# Fitting a minibinder to a C1q domain protein

How can a small helical protein grip a surface made mostly of loops, where greasy side chains lie among amides and acids? It must cover the hydrophobic groups without stranding the polar ones away from water. Here that surface belongs to a C1q domain-containing protein from Bacillaceae, and the binder has 73 residues.

Target: MKTFHYKNDPESTFHHKHKKDSKDININVDCGSDRRDRRTPAFRALKTTNQPLAAGQSSKITFEEEQFDIGNIYNAGNSTFVPRESGIYYVSASYTFSPNMNVPYRTRADIVVNGITVQVDNDYWDQLFILNVVNVSAVLQLEAGDLVEIFGQSSTAGTIFSDVEEPGLAFSSNFEAFKVS

Starting binder: RREFSPEFKAGVDDLAAEIREKYGDNPSENMSPEEANALLDFVREYAERRNLKDVKDPGDLGIFQVIALHRMQ

Co-folded model of the target and the binder:
Amino acid sequence: MKTFHYKNDPESTFHHKHKKDSKDININVDCGSDRRDRRTPAFRALKTTNQPLAAGQSSKITFEEEQFDIGNIYNAGNSTFVPRESGIYYVSASYTFSPNMNVPYRTRADIVVNGITVQVDNDYWDQLFILNVVNVSAVLQLEAGDLVEIFGQSSTAGTIFSDVEEPGLAFSSNFEAFKVS
Amino acid sequence: RREFSPEFKAGVDDLAAEIREKYGDNPSENMSPEEANALLDFVREYAERRNLKDVKDPGDLGIFQVIALHRMQ
């Protein structure tokens, strides 16, 4: 059991064995770089599955694989960014969409905080392109525990592409954020 | 990130060659909606004939097409 109270609080213990013990803990806990993780909270998640979208239906976009997650602020199991500290964050996401039919259409990406859209990008495509990327980003004041999600929508049915390794191409389907302050 | 098999990668090169033969060197530059839809049908039929294991759903089919078109450039 690795219970030790570094941020203080005598309570969130995991009750494994924290006997407040060790004089070493009292002496060494706060030295230097070990005192607390001072790295800027940040994550980047990639989409590793294709995701169908029905025409006109707004859907939460899944981003299933963390490239990194500093501060444990991203839940890959439900594709939700959950800040652990209140503050100002930069949030960005993009997805690549391919329609089932090449017809003129519109795509939309939303940053959603606690069920409320706070930033939107809309792209209208009147040329037939196979690789269409929509991006949304914002600088947001967030509170610890906020639920931040990305929603996508297209006027025509199609698929959000997984992020694929191919030289010279970018299948930009990703979700990322970091704390500014 | 996903990485595809050597068979998929070879299939991309073969598809690119077949697209060039049927639609010319730069099909994506001035393709009408009707031509673009015909190309999607062609790519789907091609992937079915080749039974490519990495093409598991319509999204993979779209990815296959996009990479093939890129390789023609």

All structures and binding effects here come from computation, not experiment. Each candidate carries binder substitutions and is compared with the template, the best design so far.

## Helix 3 and the preceding loop

Q: Leu40 in helix 2 grazes target Asn100, while Ile63 in helix 3 rests against target Phe161, Val164 and Phe171. What does Leu40→Asn/Ile63→Phe do?

A: Predicted affinity is lower, and no reliable pose emerges. The ring may crowd the hydrophobic patch, or asparagine may weaken helix 2.

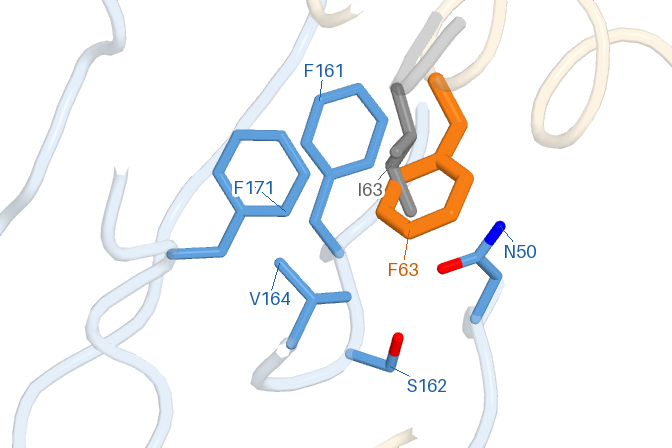
Ile63→Phe, with the old side chain gray, the new one orange, and target residues including Phe161, Val164 and Phe171 blue. Only one of the repeated predictions is pictured each time, with dashes for its possible hydrogen bonds; the discussion ignores those that don't recur across predictions.

Q: Val66 touches target Ile130, Leu131 and Phe171, and Ile67 meets target Glu166 and Phe171. How does Val66→Leu/Ile67→Arg fare?

A: It comes out far behind in the prediction, with its placement uncertain. Burying arginine's charge could be costly, though leucine's shape may also matter.

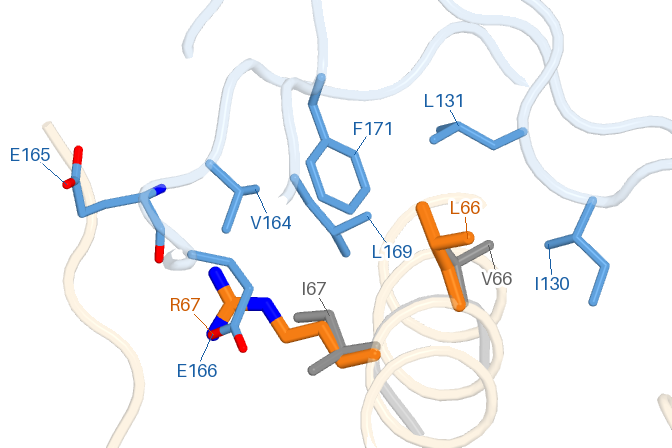
Val66→Leu/Ile67→Arg overlaid on the template's pose, near target Ile130, Leu131, Glu166 and Phe171.

Q: Loop residue Asp57 and helix 3 residue Asp60 both hydrogen-bond to target Asn50. What follows from Asp57→Leu/Asp60→Leu?

A: The pair is expected to hurt greatly. No dependable structure results, but leucine side chains cannot hydrogen-bond, a likely cause.

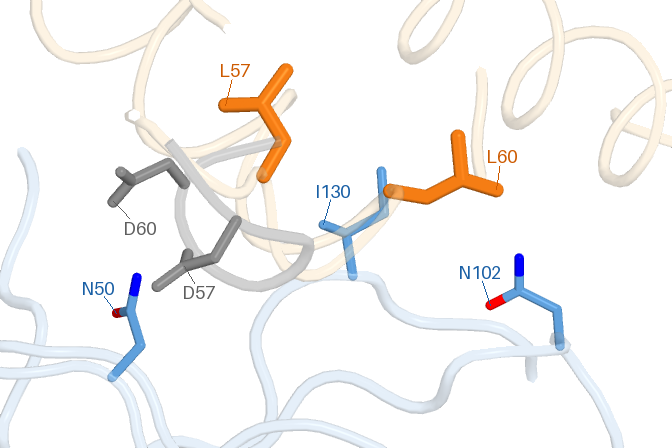
Asp57→Leu/Asp60→Leu overlaid on the template's pose, with target Asn50, Asn102 and Ile130.

## Helix 2 and the polar contacts

Q: Asn37 in helix 2 lies against target Asn102 and hydrogen-bonds to its backbone. What about Asn37→His?

A: It is predicted to be neutral. Histidine keeps no lasting target contact, suggesting that the original bond adds little.

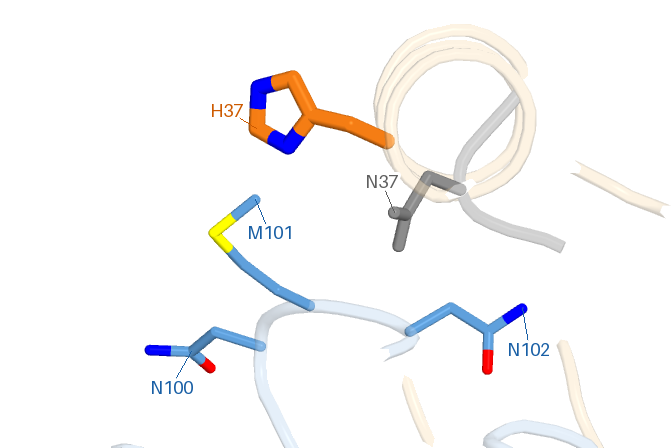
Asn37→His beside target Asn100, Met101 and Asn102.

Q: Ala10 in helix 1 has no stable target contact, and Pro33 in helix 2 brushes target Asn102 and Leu128. How does Ala10→Glu/Pro33→Tyr compare?

A: Predicted affinity is about the same, so the template stays. Tyr33 lies against target Asn102, Val103, Pro104 and Leu128 and hydrogen-bonds to the Asp126 backbone. Glu10 finds no partner, and binder Arg2 loses its backbone bond to target Glu165, so gains and losses may cancel.

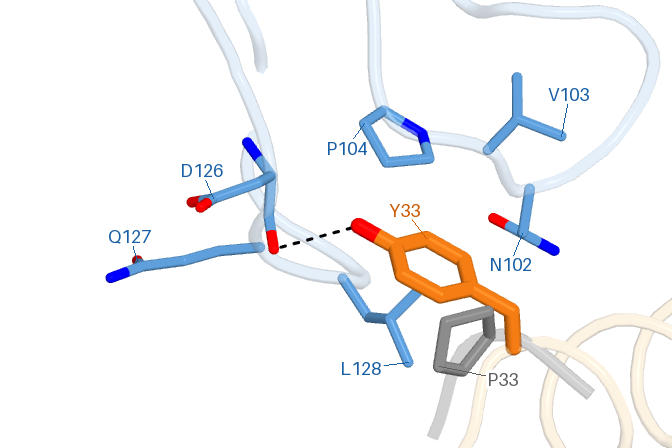
Pro33→Tyr among target Asn102, Val103, Pro104, Asp126 and Leu128.

Q: Asp60 hydrogen-bonds to target Asn50. What is the effect of Asp60→Ala?

A: By the model, this candidate is less likely to bind. Its pose is unresolved, but the lone substitution suggests that the carboxylate matters, probably through that bond.

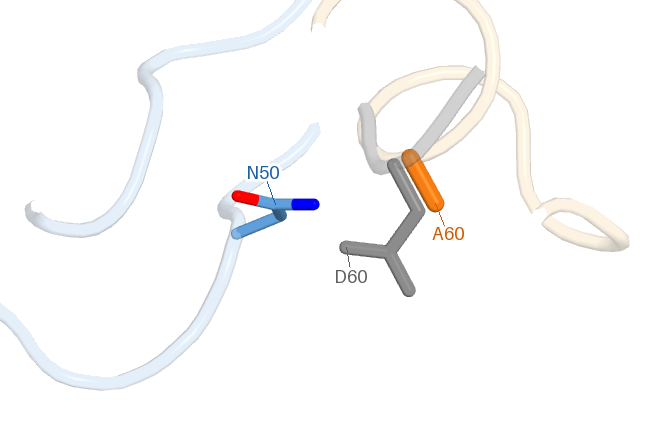
Asp60→Ala beside target Asn50.

Q: Pro33 only skims target Asn102 and Leu128. What does Pro33→Tyr do alone?

A: It comes out ahead in the prediction and becomes the template. The ring again spans target Asn102, Val103, Pro104 and Leu128, with a hydrogen bond to the Asp126 backbone, probably covering surface that proline leaves open. The comparison suggests that Ala10→Glu masks this benefit.

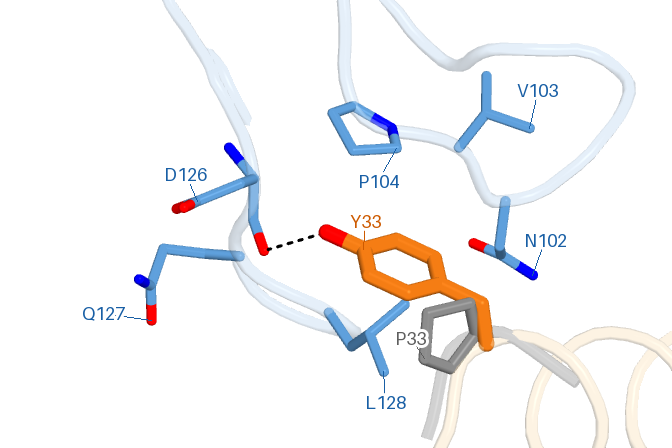
Pro33→Tyr with target Asn102, Val103, Pro104, Asp126 and Leu128.

## The N-terminal loop and the flanks of helix 3

Q: Arg1 touches target Asp163 and Glu165, forming a salt bridge with the former, and Asp57 bonds to target Asn50. How does Arg1→Met/Asp57→Pro fare?

A: Predicted affinity is much lower, with no trustworthy pose. Losing the salt bridge, losing the hydrogen bond or stiffening the loop with proline could each contribute.

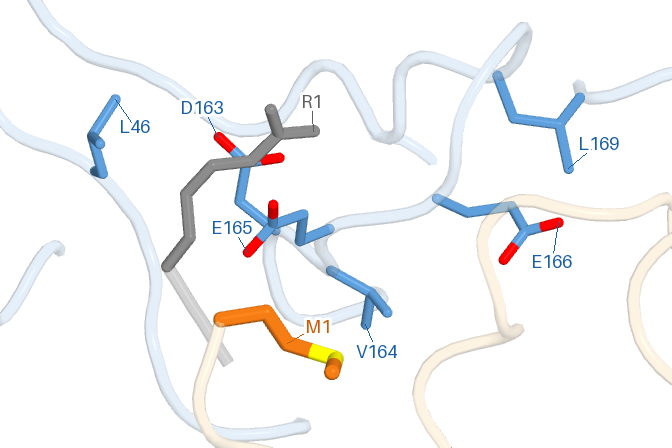
Arg1→Met overlaid on the template's pose, near target Asp163, Val164 and Glu165.

Q: Leu40 lightly touches target Asn100 and Asn102, while Arg71 in helix 3 forms a salt bridge with target Glu166. What about Leu40→Phe/Arg71→Phe?

A: It is predicted to be strongly deleterious. The new contacts are uncertain, but phenylalanine cannot replace the charge pair, and a ring at position 40 may fit poorly.

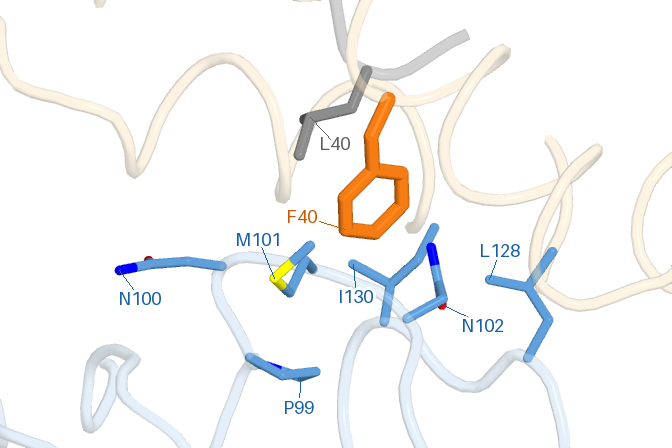
Leu40→Phe near target Asn100, Asn102, Leu128 and Ile130.

Q: Asp57 and Asp60 share target Asn50 as a hydrogen-bond partner. What does Asp57→Asn/Asp60→His do?

A: This candidate falls far behind in the prediction and cannot be placed reliably. Both replacements can hydrogen-bond, so charge or geometry may matter beyond mere polarity.

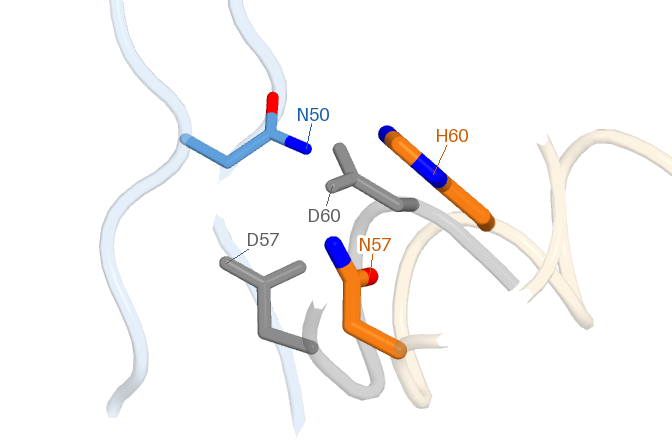
Asp57→Asn/Asp60→His beside target Asn50.

Q: Glu3 in the N-terminal loop has no persistent target contact, and Gly62 in helix 3 just reaches target Phe161. How does Glu3→Lys/Gly62→Leu compare?

A: Predicted affinity is higher, and both substitutions enter the template. Lys3 forms a salt bridge with target Glu165, while Leu62 settles against target Ser98 and Phe161. Better charge matching, added hydrophobic burial or both may be responsible.

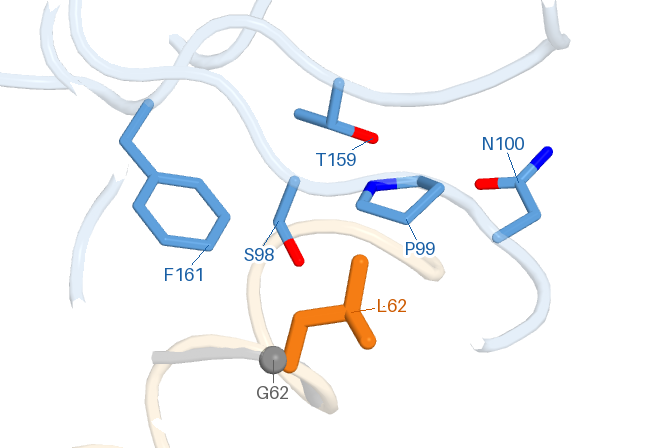
Gly62→Leu near target Ser98, Thr159 and Phe161.

## The helical faces and their surroundings

Q: In helix 3, Gly59 grazes target Asn50, Thr159 and Phe161, and Val66 contacts target Leu131. What follows from Gly59→Leu/Val66→Phe?

A: Binding is far less likely, by the model, and no clear pose appears. Either larger side chain might hold the helix off the target.

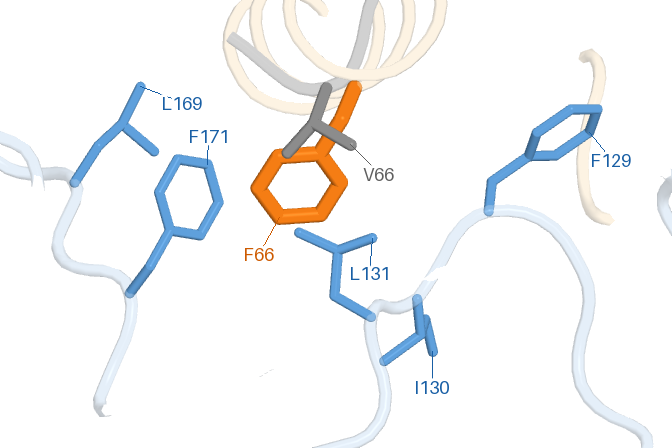
Val66→Phe near target Phe129, Leu131 and Phe171.

Q: Leu40 brushes target Asn100 and Asn102, and Asp57 bonds to target Asn50. What does Leu40→Tyr/Asp57→His do?

A: The pair is expected to hurt badly, and its geometry is uncertain. As in earlier pairs, losing leucine's fit or aspartate's hydrogen bond is a plausible cause.

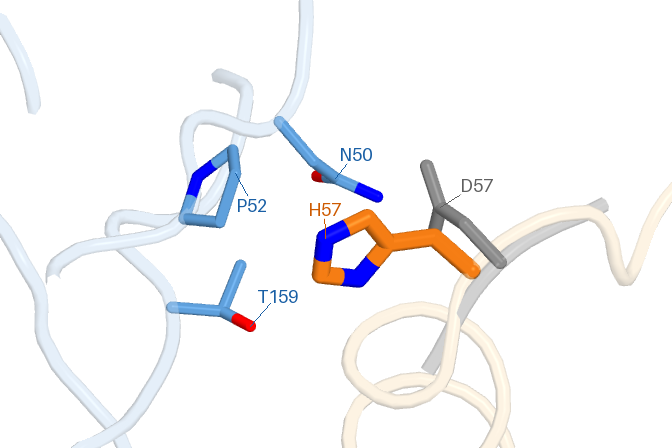
Asp57→His overlaid on the template's pose, near target Asn50, Pro52 and Thr159.

Q: Phe64 in helix 3 makes no lasting target contact, whereas Val66 leans on target Leu131. How does Phe64→Arg/Val66→Gln fare?

A: Predicted affinity drops sharply, without a dependable pose. Phe64 may support the binder's own fold, though this pair alone cannot separate the two effects.

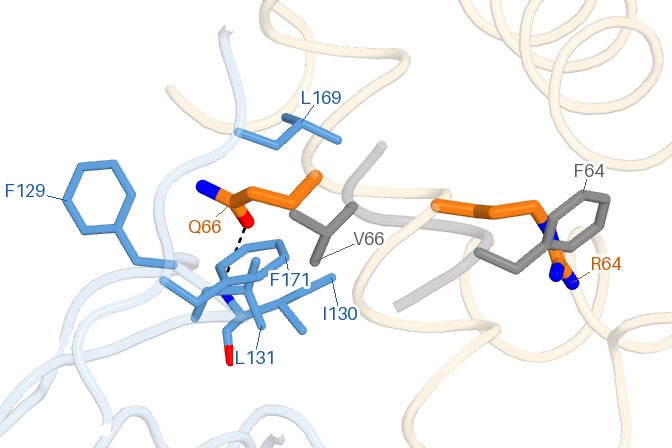
Phe64→Arg/Val66→Gln with target Phe129, Leu131 and Phe171.

Q: Asp14 in helix 1 has no regular target partner, and Val66 touches target Leu131. What about Asp14→Glu/Val66→Gln?

A: It comes out level in the prediction and is not kept. Glu14 stays unengaged, while Gln66 contacts target Leu131 and Phe171 and hydrogen-bonds to the Phe129 backbone. Binder Arg1 gains contact with target Val164 and binder His70 bonds to the target Pro167 backbone, but binder Leu62 leaves target Ser98. Glutamine thus seems tolerable, implicating Phe64→Arg in the previous candidate.

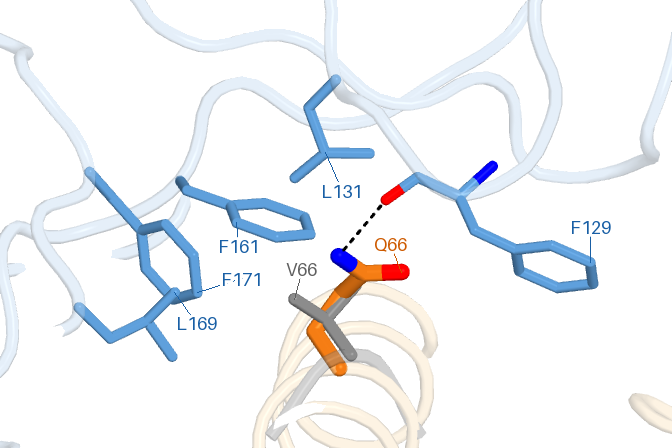
Val66→Gln among target Phe129, Leu131 and Phe171.

Q: Tyr33 covers target Asn102, Val103, Pro104 and Leu128 and bonds to the Asp126 backbone. What does Tyr33→Phe do?

A: The change is predicted to be neutral, and tyrosine stays. Phenylalanine touches the same residues without the hydrogen bond, so the ring probably supplies most of the benefit.

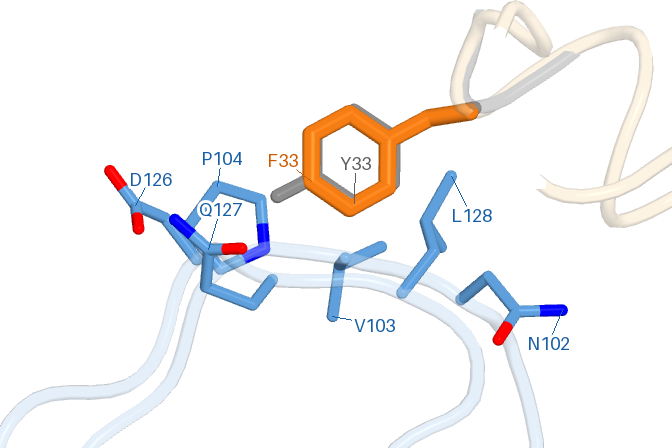
Tyr33→Phe beside target Asn102, Pro104, Asp126 and Leu128.

Q: Tyr33 holds those same contacts, and Gly59 skims target Asn50, Thr159 and Phe161. How does Tyr33→Ile/Gly59→Ser compare?

A: It trails far behind in the prediction, with its contacts unresolved. Branched isoleucine may be a poor replacement for a flat ring, or position 59 may lack room for a side chain.

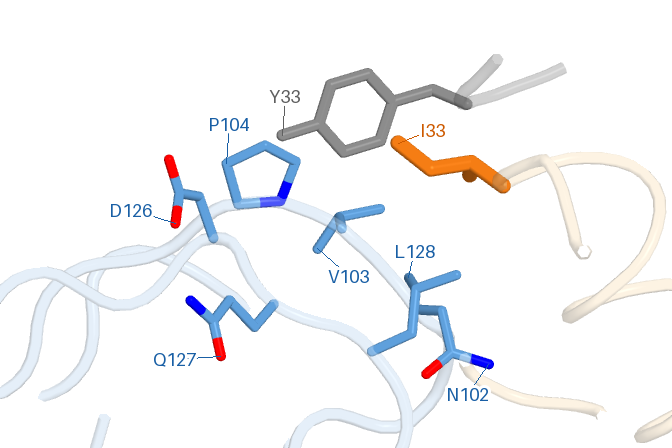
Tyr33→Ile beside target Asn102, Pro104, Asp126 and Leu128.

Q: Neither Glu18 in helix 1 nor loop residue Val55 consistently touches the target. What follows from Glu18→Arg/Val55→Ile?

A: The pair is predicted to be beneficial and joins the template. Neither new residue engages the target, although binder His70 gains a hydrogen bond to the target Gly168 backbone. Direct contacts at the substituted positions do not explain the gain.

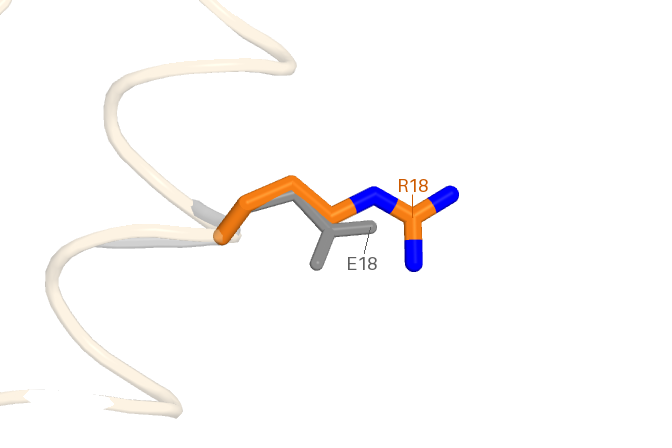
Glu18→Arg, with no target residue close enough to be drawn.

## The whole interface

The best design carries Glu3→Lys/Glu18→Arg/Pro33→Tyr/Val55→Ile/Gly62→Leu. It comes out far ahead of the start in the prediction, with a confidently modelled interface.

Final binder: RRKFSPEFKAGVDDLAARIREKYGDNPSENMSYEEANALLDFVREYAERRNLKDIKDPGDLLIFQVIALHRMQ

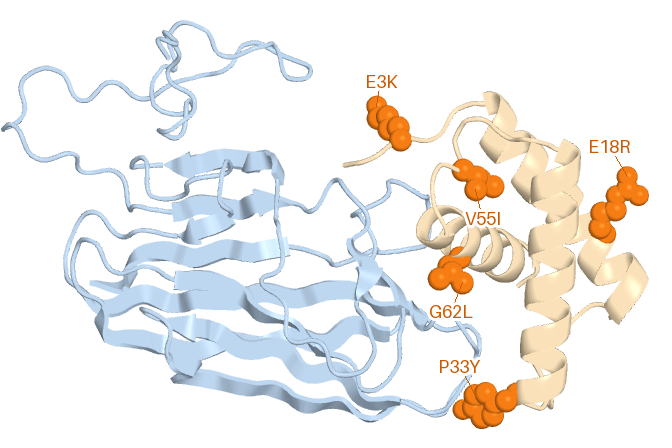
The final complex, with the target pale blue, the binder pale orange and side chains that differ from the start as orange spheres.

The predictions favor an aromatic ring at binder position 33, against target Asn102, Val103, Pro104 and Leu128, and aspartate at position 60, facing target Asn50. Single substitutions support both choices, whereas position 37 accepts histidine as well as asparagine.

The remaining preferences rest on paired substitutions and modelled contacts. Binder Leu62, Ile63 and Ile67 give hydrophobic cover to the patch around target Phe161, Val164 and Phe171, while position 66 appears to accept valine or glutamine. Binder Arg1, Lys3 and Arg71 supply positive charge to target Asp163, Glu165 and Glu166, respectively, and binder Asp57 also bonds to target Asn50.

The predictions disfavor candidates that remove those aspartates or salt bridges, place arginine at 64 or 67, place phenylalanine at 63 or 66, enlarge Gly59 or replace Leu40, though most of these substitutions are never tested alone.